Interviewer: How does a small protein grip an exposed strand edge, where backbone groups need hydrogen bonds and the flanks mix greasy and charged side chains? The target is a TPM domain-containing protein from Verrucomicrobiota, and the binder has 90 residues.

Target sequence: MSVFSSSPKIDHATVVAAIAAAEQRTSGEIRVVVAKDKVADPVVAAKAHFERLGMTATIERNGVLIYLAPASRAFAVIGDTAIHEKCGESFWKLTAAAMELRFKQGEFTDGLVLGIEKAAAVLAENFPRQPDDRDELPNTVEEA

Starting binder: MIYVALVFSEDDPVGRFVARRAIEEVRRLEEEGSAAGLRFNIHRESTESGPFLIIGLYVEDDEDEEAERRLREFLRELERLREEEERRRQ

Folding the sequences together gives this model.
Amino acid sequence: MSVFSSSPKIDHATVVAAIAAAEQRTSGEIRVVVAKDKVADPVVAAKAHFERLGMTATIERNGVLIYLAPASRAFAVIGDTAIHEKCGESFWKLTAAAMELRFKQGEFTDGLVLGIEKAAAVLAENFPRQPDDRDELPNTVEEA
Amino acid sequence: MIYVALVFSEDDPVGRFVARRAIEEVRRLEEEGSAAGLRFNIHRESTESGPFLIIGLYVEDDEDEEAERRLREFLRELERLREEEERRRQ
Repeated sequence: MSVFSSSPKIDHATVVAAIAAAEQRTSGEIRVVVAKDKVADPVVAAKAHFERLGMTATIERNGVLIYLAPASRAFAVIGDTAIHEKCGESFWKLTAAAMELRFKQGEFTDGLVLGIEKAAAVLAENFPRQPDDRDELPNTVEEA
Repeated sequence: MIYVALVFSEDDPVGRFVARRAIEEVRRLEEEGSAAGLRFNIHRESTESGPFLIIGLYVEDDEDEEAERRLREFLRELERLREEEERRRQ
């Protein structure tokens, strides 16, 4: 029995709340996109969403996209240039590992929330939110 | 940097077939020195729902167009194999 189904149930309000909470801790922007259908090239799709959402327009170059494609049994995490430069490889390992554990059990909402929280913890240490910071991008989760 | 994870249930015959082929391709790329810029992380998890194989693929330098091309080709090849095996078993 596959843990990745073509019709996953994701609680958008819960994920949006997790993003909002994470962004109170950091100047980094976190966005989530969930693909509704099978995607032939998850890398191209994730990069297209990263650009479409304006995530390369942040001043600190610290945007993070979590792209989940359940029908393709894959997910991708894309970070702008400052993520690797300042956070190093541990960002990817901690964030990906947290999500992998939940996704393989079909727990997509929990996986996304946990991934956001792990990303936020690393981002908060390297890009703490300043008193006059403002969100540069809308806080949303999208299905495409 | 781009990180992609593929998750395979080892109790799924199609997934097990594709996962085996994926591991063989990783080893081939590493032996031939053809994986430059594309990195791999393979691990197995045992769970109450059964064993899973996870293959992580990543490119540290997102300006390395060749490494990204290899990542996309790898993913595309595995998807083709999965589709063919699913058809064979229908």

Designer: The binder's first strand pairs with the target's Phe75 and Val77. Its sheet reaches toward the target's Glu100 and Lys104, while its second helix lies by the target's Val43. Every structure and binding outcome here is a computed prediction, not a measurement.

Interviewer: The first round puts phenylalanine in place of Tyr3 and arginine in place of Glu68 in the binder. What happens?

Designer: Predicted affinity decreases, and no reliable pose emerges. Phenylalanine lacks the hydroxyl with which Tyr3 can hydrogen-bond to the target's Glu100. Glu68, on the second helix, forms a salt bridge with the target's Lys47, which arginine would repel. Either edit could be responsible.

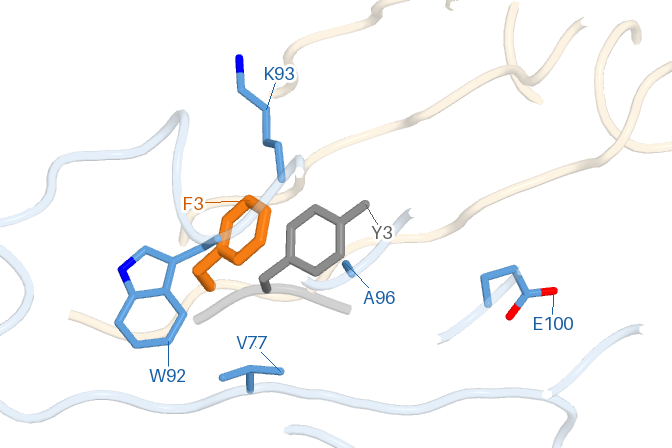
Phenylalanine in place of Tyr3 near the target's Val77, Ala96 and Glu100, with the old side chain gray, the new one orange and target residues blue. Throughout, dashed lines are the polar contacts of just the one model drawn; the text follows the consensus of the predictions, so the two can differ.

Interviewer: What about threonine in place of Ile2, with leucine in place of Tyr3?

Designer: This scores below the parent sequence, our best design so far, and its placement is uncertain. Ile2 rests against the target's Val43, and Tyr3 against its Ala96. A more polar neighbor for valine and the loss of the ring may both weaken the first strand's hold.

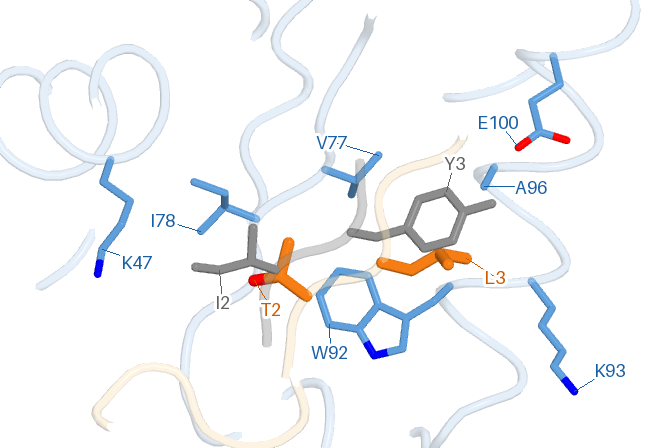
Threonine in place of Ile2 and leucine in place of Tyr3, overlaid on the parent's pose near the target's Lys47, Val77 and Glu100.

Interviewer: Phenylalanine in place of Leu6, and arginine in place of Glu86?

Designer: The variant is predicted to bind more weakly, without a dependable pose. Leu6, on the first strand, only grazes the target's Arg73 and Ala74. Glu86, on the second helix, brushes that same arginine, so a positive charge there might be repelled.

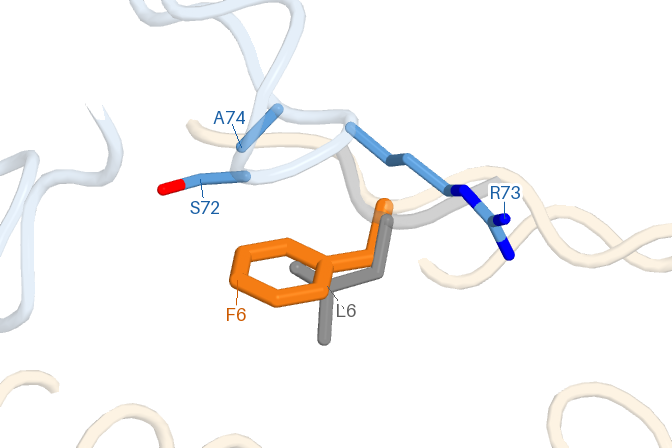
Phenylalanine in place of Leu6, beside the target's Ser72, Arg73 and Ala74.

Interviewer: And isoleucine in place of Tyr3, with alanine in place of Leu75?

Designer: Predicted affinity decreases, with no trustworthy placement. Isoleucine suits a strand but cannot make tyrosine's side-chain hydrogen bond. The binder's helical Leu75 only skims the target's Val43, though shrinking it might loosen the binder's own core.

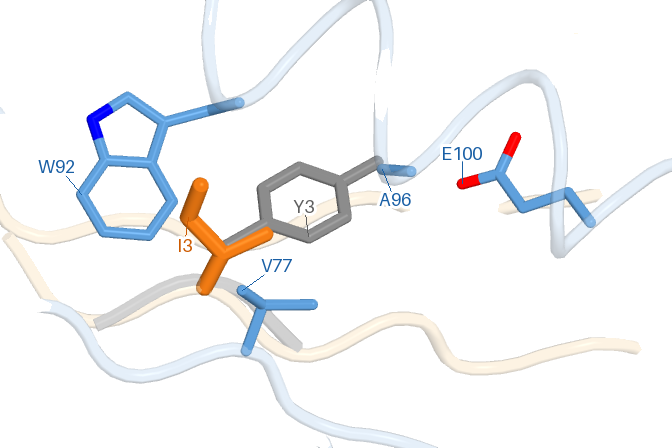
Isoleucine in place of Tyr3, overlaid on the parent's pose near the target's Val77, Trp92 and Glu100.

Interviewer: How do asparagine in place of Phe52 and phenylalanine in place of Leu71 fare?

Designer: They score below the parent sequence and leave the pose unresolved. Phe52, on the third strand, lies against the target's Val3 and Lys104, offering a nonpolar face that asparagine lacks. Leu71, on the second helix, meets the target's Val43, where a ring may fit poorly.

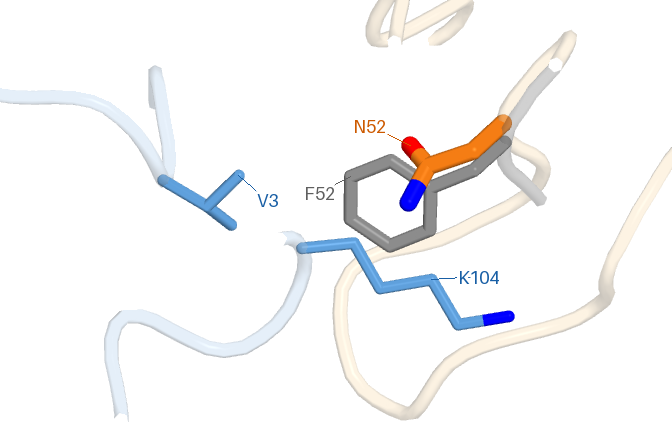
Asparagine in place of Phe52, overlaid on the parent's pose beside the target's Val3 and Lys104.

Interviewer: Suppose we take tyrosine in place of Leu71 and tyrosine in place of Arg76.

Designer: That is predicted to bind more weakly, and the complex is uncertain. The binder's Arg76 has no consistent target contact to lose. Suspicion falls on crowding between position 71 and the target's Val43, although an effect on the helix itself remains possible.

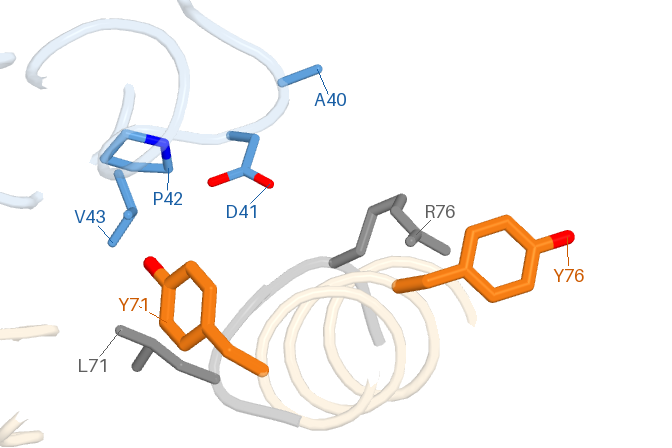
Tyrosine in place of both Leu71 and Arg76, near the target's Asp41, Pro42 and Val43.

Interviewer: Valine in place of Tyr3, together with leucine in place of Phe52?

Designer: Predicted affinity decreases, with no convincing pose. Both edits keep nonpolar character but remove a ring, plausibly reducing coverage of the target's Ala96 and Lys104 and giving up the hydrogen bond to its Glu100.

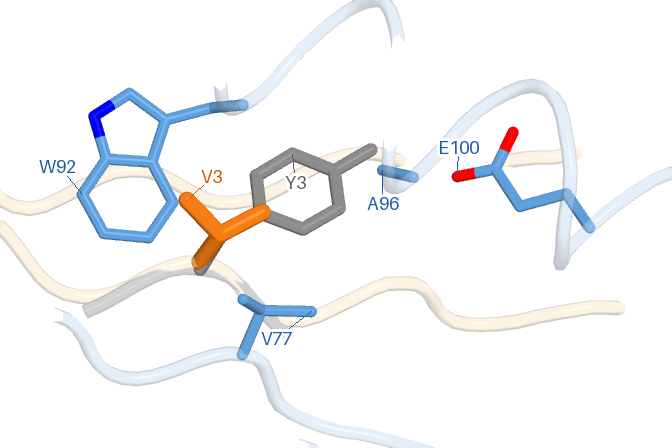
Valine in place of Tyr3, overlaid on the parent's pose near the target's Trp92, Ala96 and Glu100.

Interviewer: What of tryptophan in place of Tyr3 and tyrosine in place of Ala5?

Designer: The pair scores below the parent sequence and cannot be placed reliably. The binder's Ala5 hydrogen-bonds through its backbone to the target's Phe75, with its methyl against that residue and Glu100. Two larger side chains could push the paired strands apart.

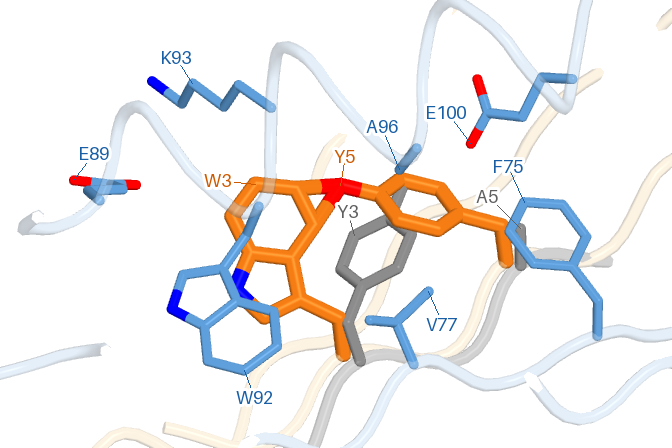
Tryptophan in place of Tyr3 and tyrosine in place of Ala5, overlaid on the parent's pose near the target's Phe75, Trp92 and Glu100.

Interviewer: Next comes lysine in place of Arg39, with leucine in place of Ile54.

Designer: Predicted affinity is essentially unchanged, so the parent sequence stays. On the third strand, leucine touches the target's Glu100 just as isoleucine does. On the second, Arg39 brushes the target's Glu89, while lysine finds no lasting partner. These conservative edits appear tolerated together.

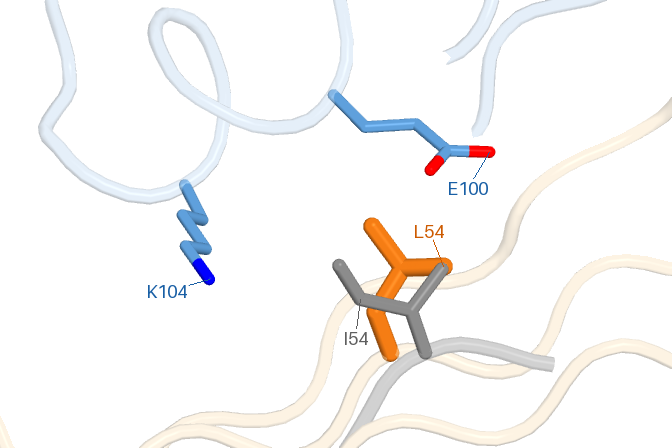
Leucine in place of Ile54, beside the target's Glu100 and Lys104.

Interviewer: Alanine in place of Val4, and aspartate in place of Glu60?

Designer: This is predicted to bind more weakly, with its pose in doubt. The binder's Val4 lightly touches the target's Val43, Phe75 and Ala76, and alanine is a poorer strand former. Glu60, in a loop, leans on the target's His84 near the like-charged Glu89. Aspartate keeps that charge but shortens the reach.

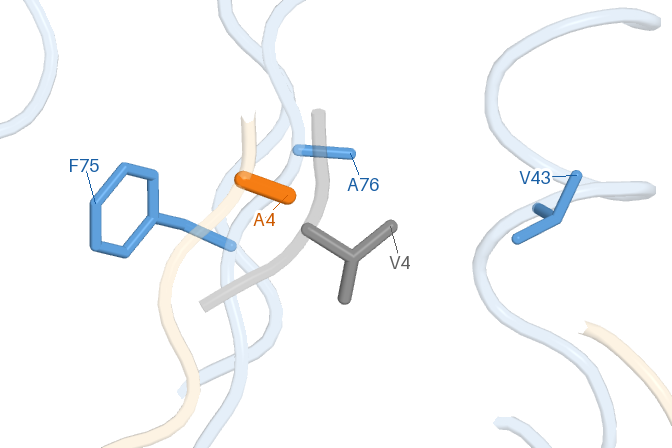
Alanine in place of Val4, overlaid on the parent's pose near the target's Val43, Phe75 and Ala76.

Interviewer: And tyrosine in place of Val4, with lysine in place of Glu83?

Designer: It scores below the parent sequence, without a credible pose. Tyrosine may be too large for valine's space beside the target's strand. Lysine also turns the helical Glu83's salt bridge with the target's Lys38 into a possible repulsion.

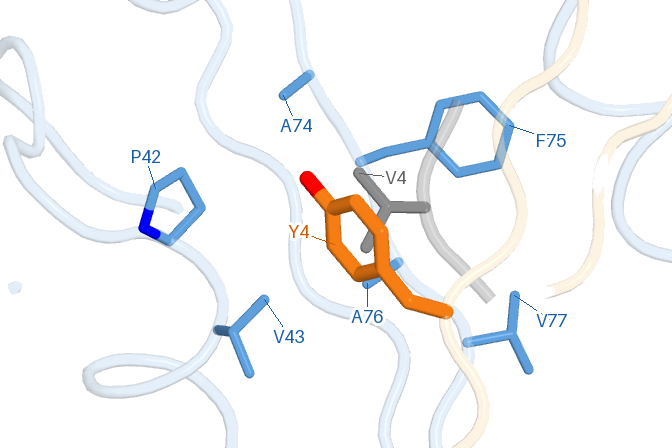
Tyrosine in place of Val4, near the target's Pro42, Val43, Phe75 and Ala76.

Interviewer: What follows from leucine in place of Ala5 and tyrosine in place of Glu79?

Designer: Predicted affinity decreases, and the arrangement is again unclear. As with tyrosine earlier, extra bulk at the binder's position 5 may obstruct pairing with the target's Phe75. The helix also loses Glu79's salt bridge to the target's Lys38, so the causes cannot be separated.

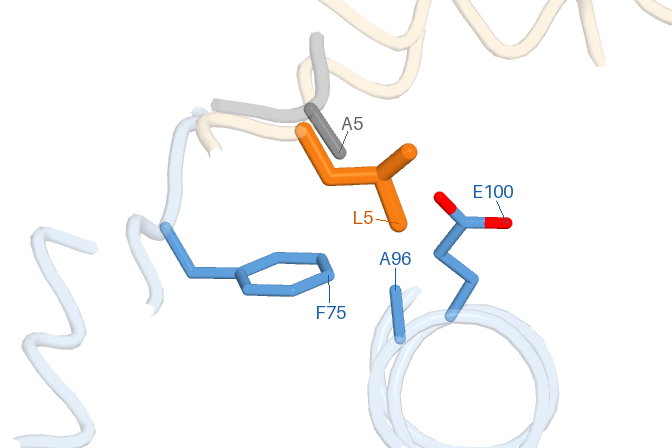
Leucine in place of Ala5, overlaid on the parent's pose near the target's Phe75, Ala96 and Glu100.

Interviewer: Now valine in place of Leu6 and leucine in place of Glu68?

Designer: This is predicted to bind more tightly and becomes the parent sequence. Valine grazes the target's Arg73 and Ala74 much as before. Leu68 gives up glutamate's packing on the target's Val43 and its salt bridge to Lys47, now just brushing that lysine. Those local contacts don't explain the gain. Elsewhere, the binder's Arg39 gains a salt bridge to the target's Glu89, while its Tyr58 and Glu60 hydrogen-bond to the target's His84, Tyr58 losing its bond to Glu89. The binder may be settling differently.

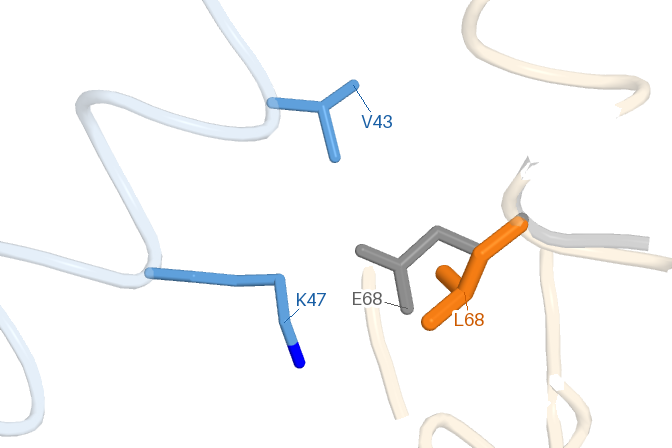
Leucine in place of Glu68, beside the target's Val43 and Lys47.

Interviewer: What about phenylalanine in place of Val6, with tryptophan in place of Val7?

Designer: Predicted affinity increases, and both edits carry forward. Trp7 keeps valine's backbone hydrogen bond to the target's Arg73 and spreads over that residue, Ala74, Phe75, Phe103, Lys104 and Phe108. A broad ring plausibly suits this patch of aromatics and long side-chain stems. Phe6 now presses on the target's Pro42 and Ala74, so its earlier showing alongside Arg86 was no general verdict. Other contacts shift too, with the binder's Tyr3 and Tyr58 leaving the target's Trp92.

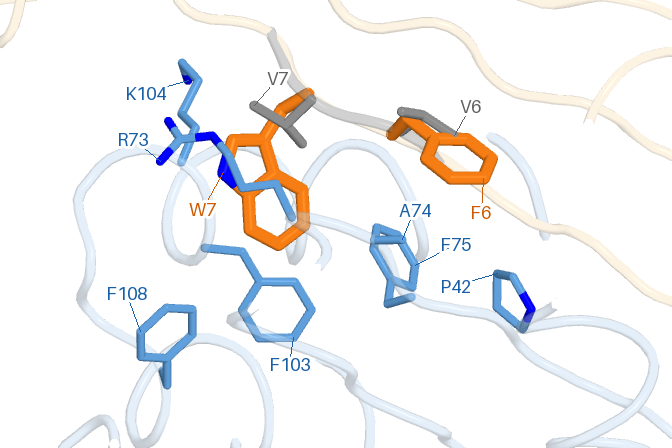
Tryptophan in place of Val7 and phenylalanine in place of Val6, near the target's Pro42, Arg73, Phe75, Phe103 and Lys104.

Interviewer: And valine in place of Phe6, with isoleucine in place of Val59?

Designer: This scores above the parent sequence and replaces it. Val6 keeps contact with the target's Ala74 but loses Pro42. Position 59, on the third strand, has no steady target contact either way, so any contribution is probably indirect. The binder's Met1 gains packing on the target's Val77, and its Arg72 on the target's Asp41 and Val43. Since the ring at position 6 proves dispensable, Trp7 likely drove the previous gain.

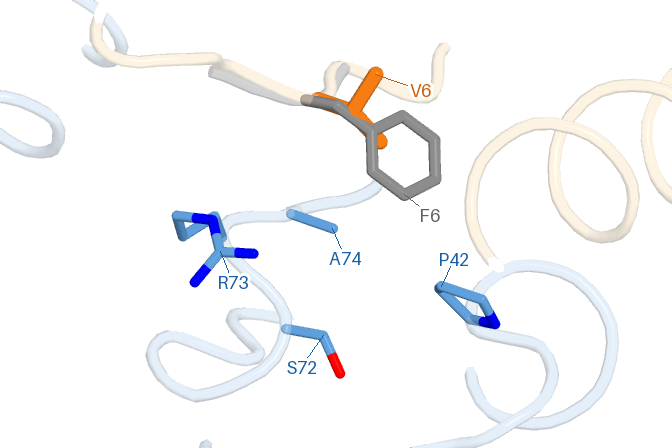
Valine in place of Phe6, near the target's Pro42, Arg73 and Ala74.

Interviewer: Tryptophan in place of Leu68, and arginine in place of Leu71?

Designer: That is predicted to bind far more weakly, so neither is kept. Trp68 adds the target's Val43 to leucine's contact with Lys47, and Arg71 keeps Val43 while forming a salt bridge with the target's Asp41. Yet the binder's Met1 loses its packing on the target's Val77, Ile78 and Gly79. Bulk on the helix may lever the first strand's end away.

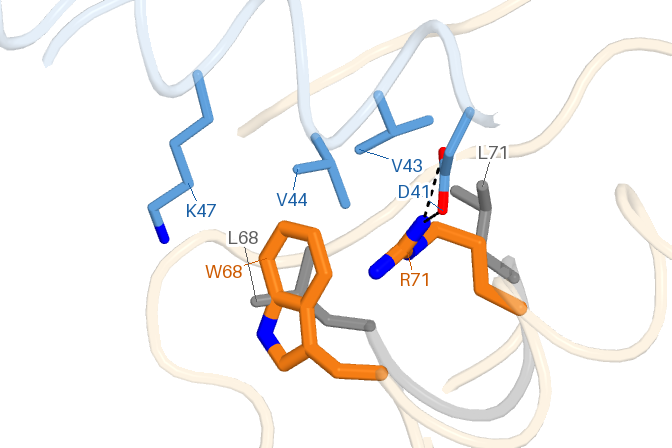
Tryptophan in place of Leu68 and arginine in place of Leu71, near the target's Asp41, Val43 and Lys47.

Interviewer: Which design stands best overall?

Designer: The one carrying Val6, Trp7, Ile59 and Leu68. It is predicted to bind far more tightly than the start, with a confidently modelled interface.

Final binder: MIYVAVWFSEDDPVGRFVARRAIEEVRRLEEEGSAAGLRFNIHRESTESGPFLIIGLYIEDDEDEEALRRLREFLRELERLREEEERRRQ

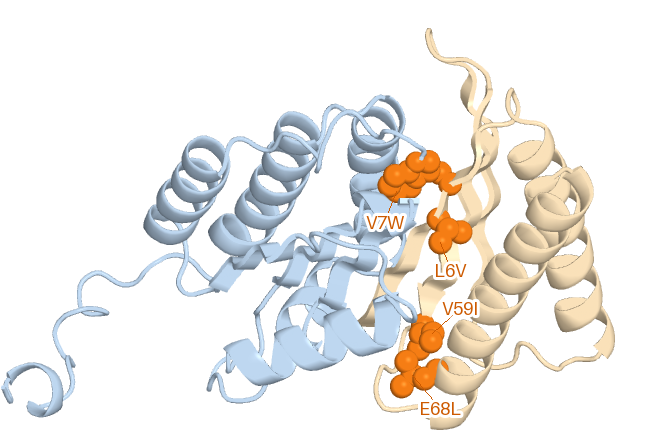
The final complex, with the target pale blue, the binder pale orange and side chains that differ from the start as orange spheres.

Interviewer: So what does this target want from a binder?

Designer: The predictions favor a strand whose positions 1, 3, 5 and 7 hydrogen-bond to the backbone of the target's Gly79, Val77, Phe75 and Arg73. That strand does best with methionine at 1, tyrosine at 3, a small alanine at 5, valines at 4 and 6, and tryptophan at 7 against the target's Phe103 and Lys104.

Around it, they favor the binder's Phe52 against the target's Lys104, and its leucines at 68 and 71 against the target's Lys47 and Val43. The binder's Arg39, Arg72 and Glu79 complement the target's Glu89, Asp41 and Lys38.

They disfavor replacing Tyr3, enlarging Ala5, crowding the target's Val43, and facing its lysines with positive charge. Because the edits come in pairs, these individual preferences remain inferences.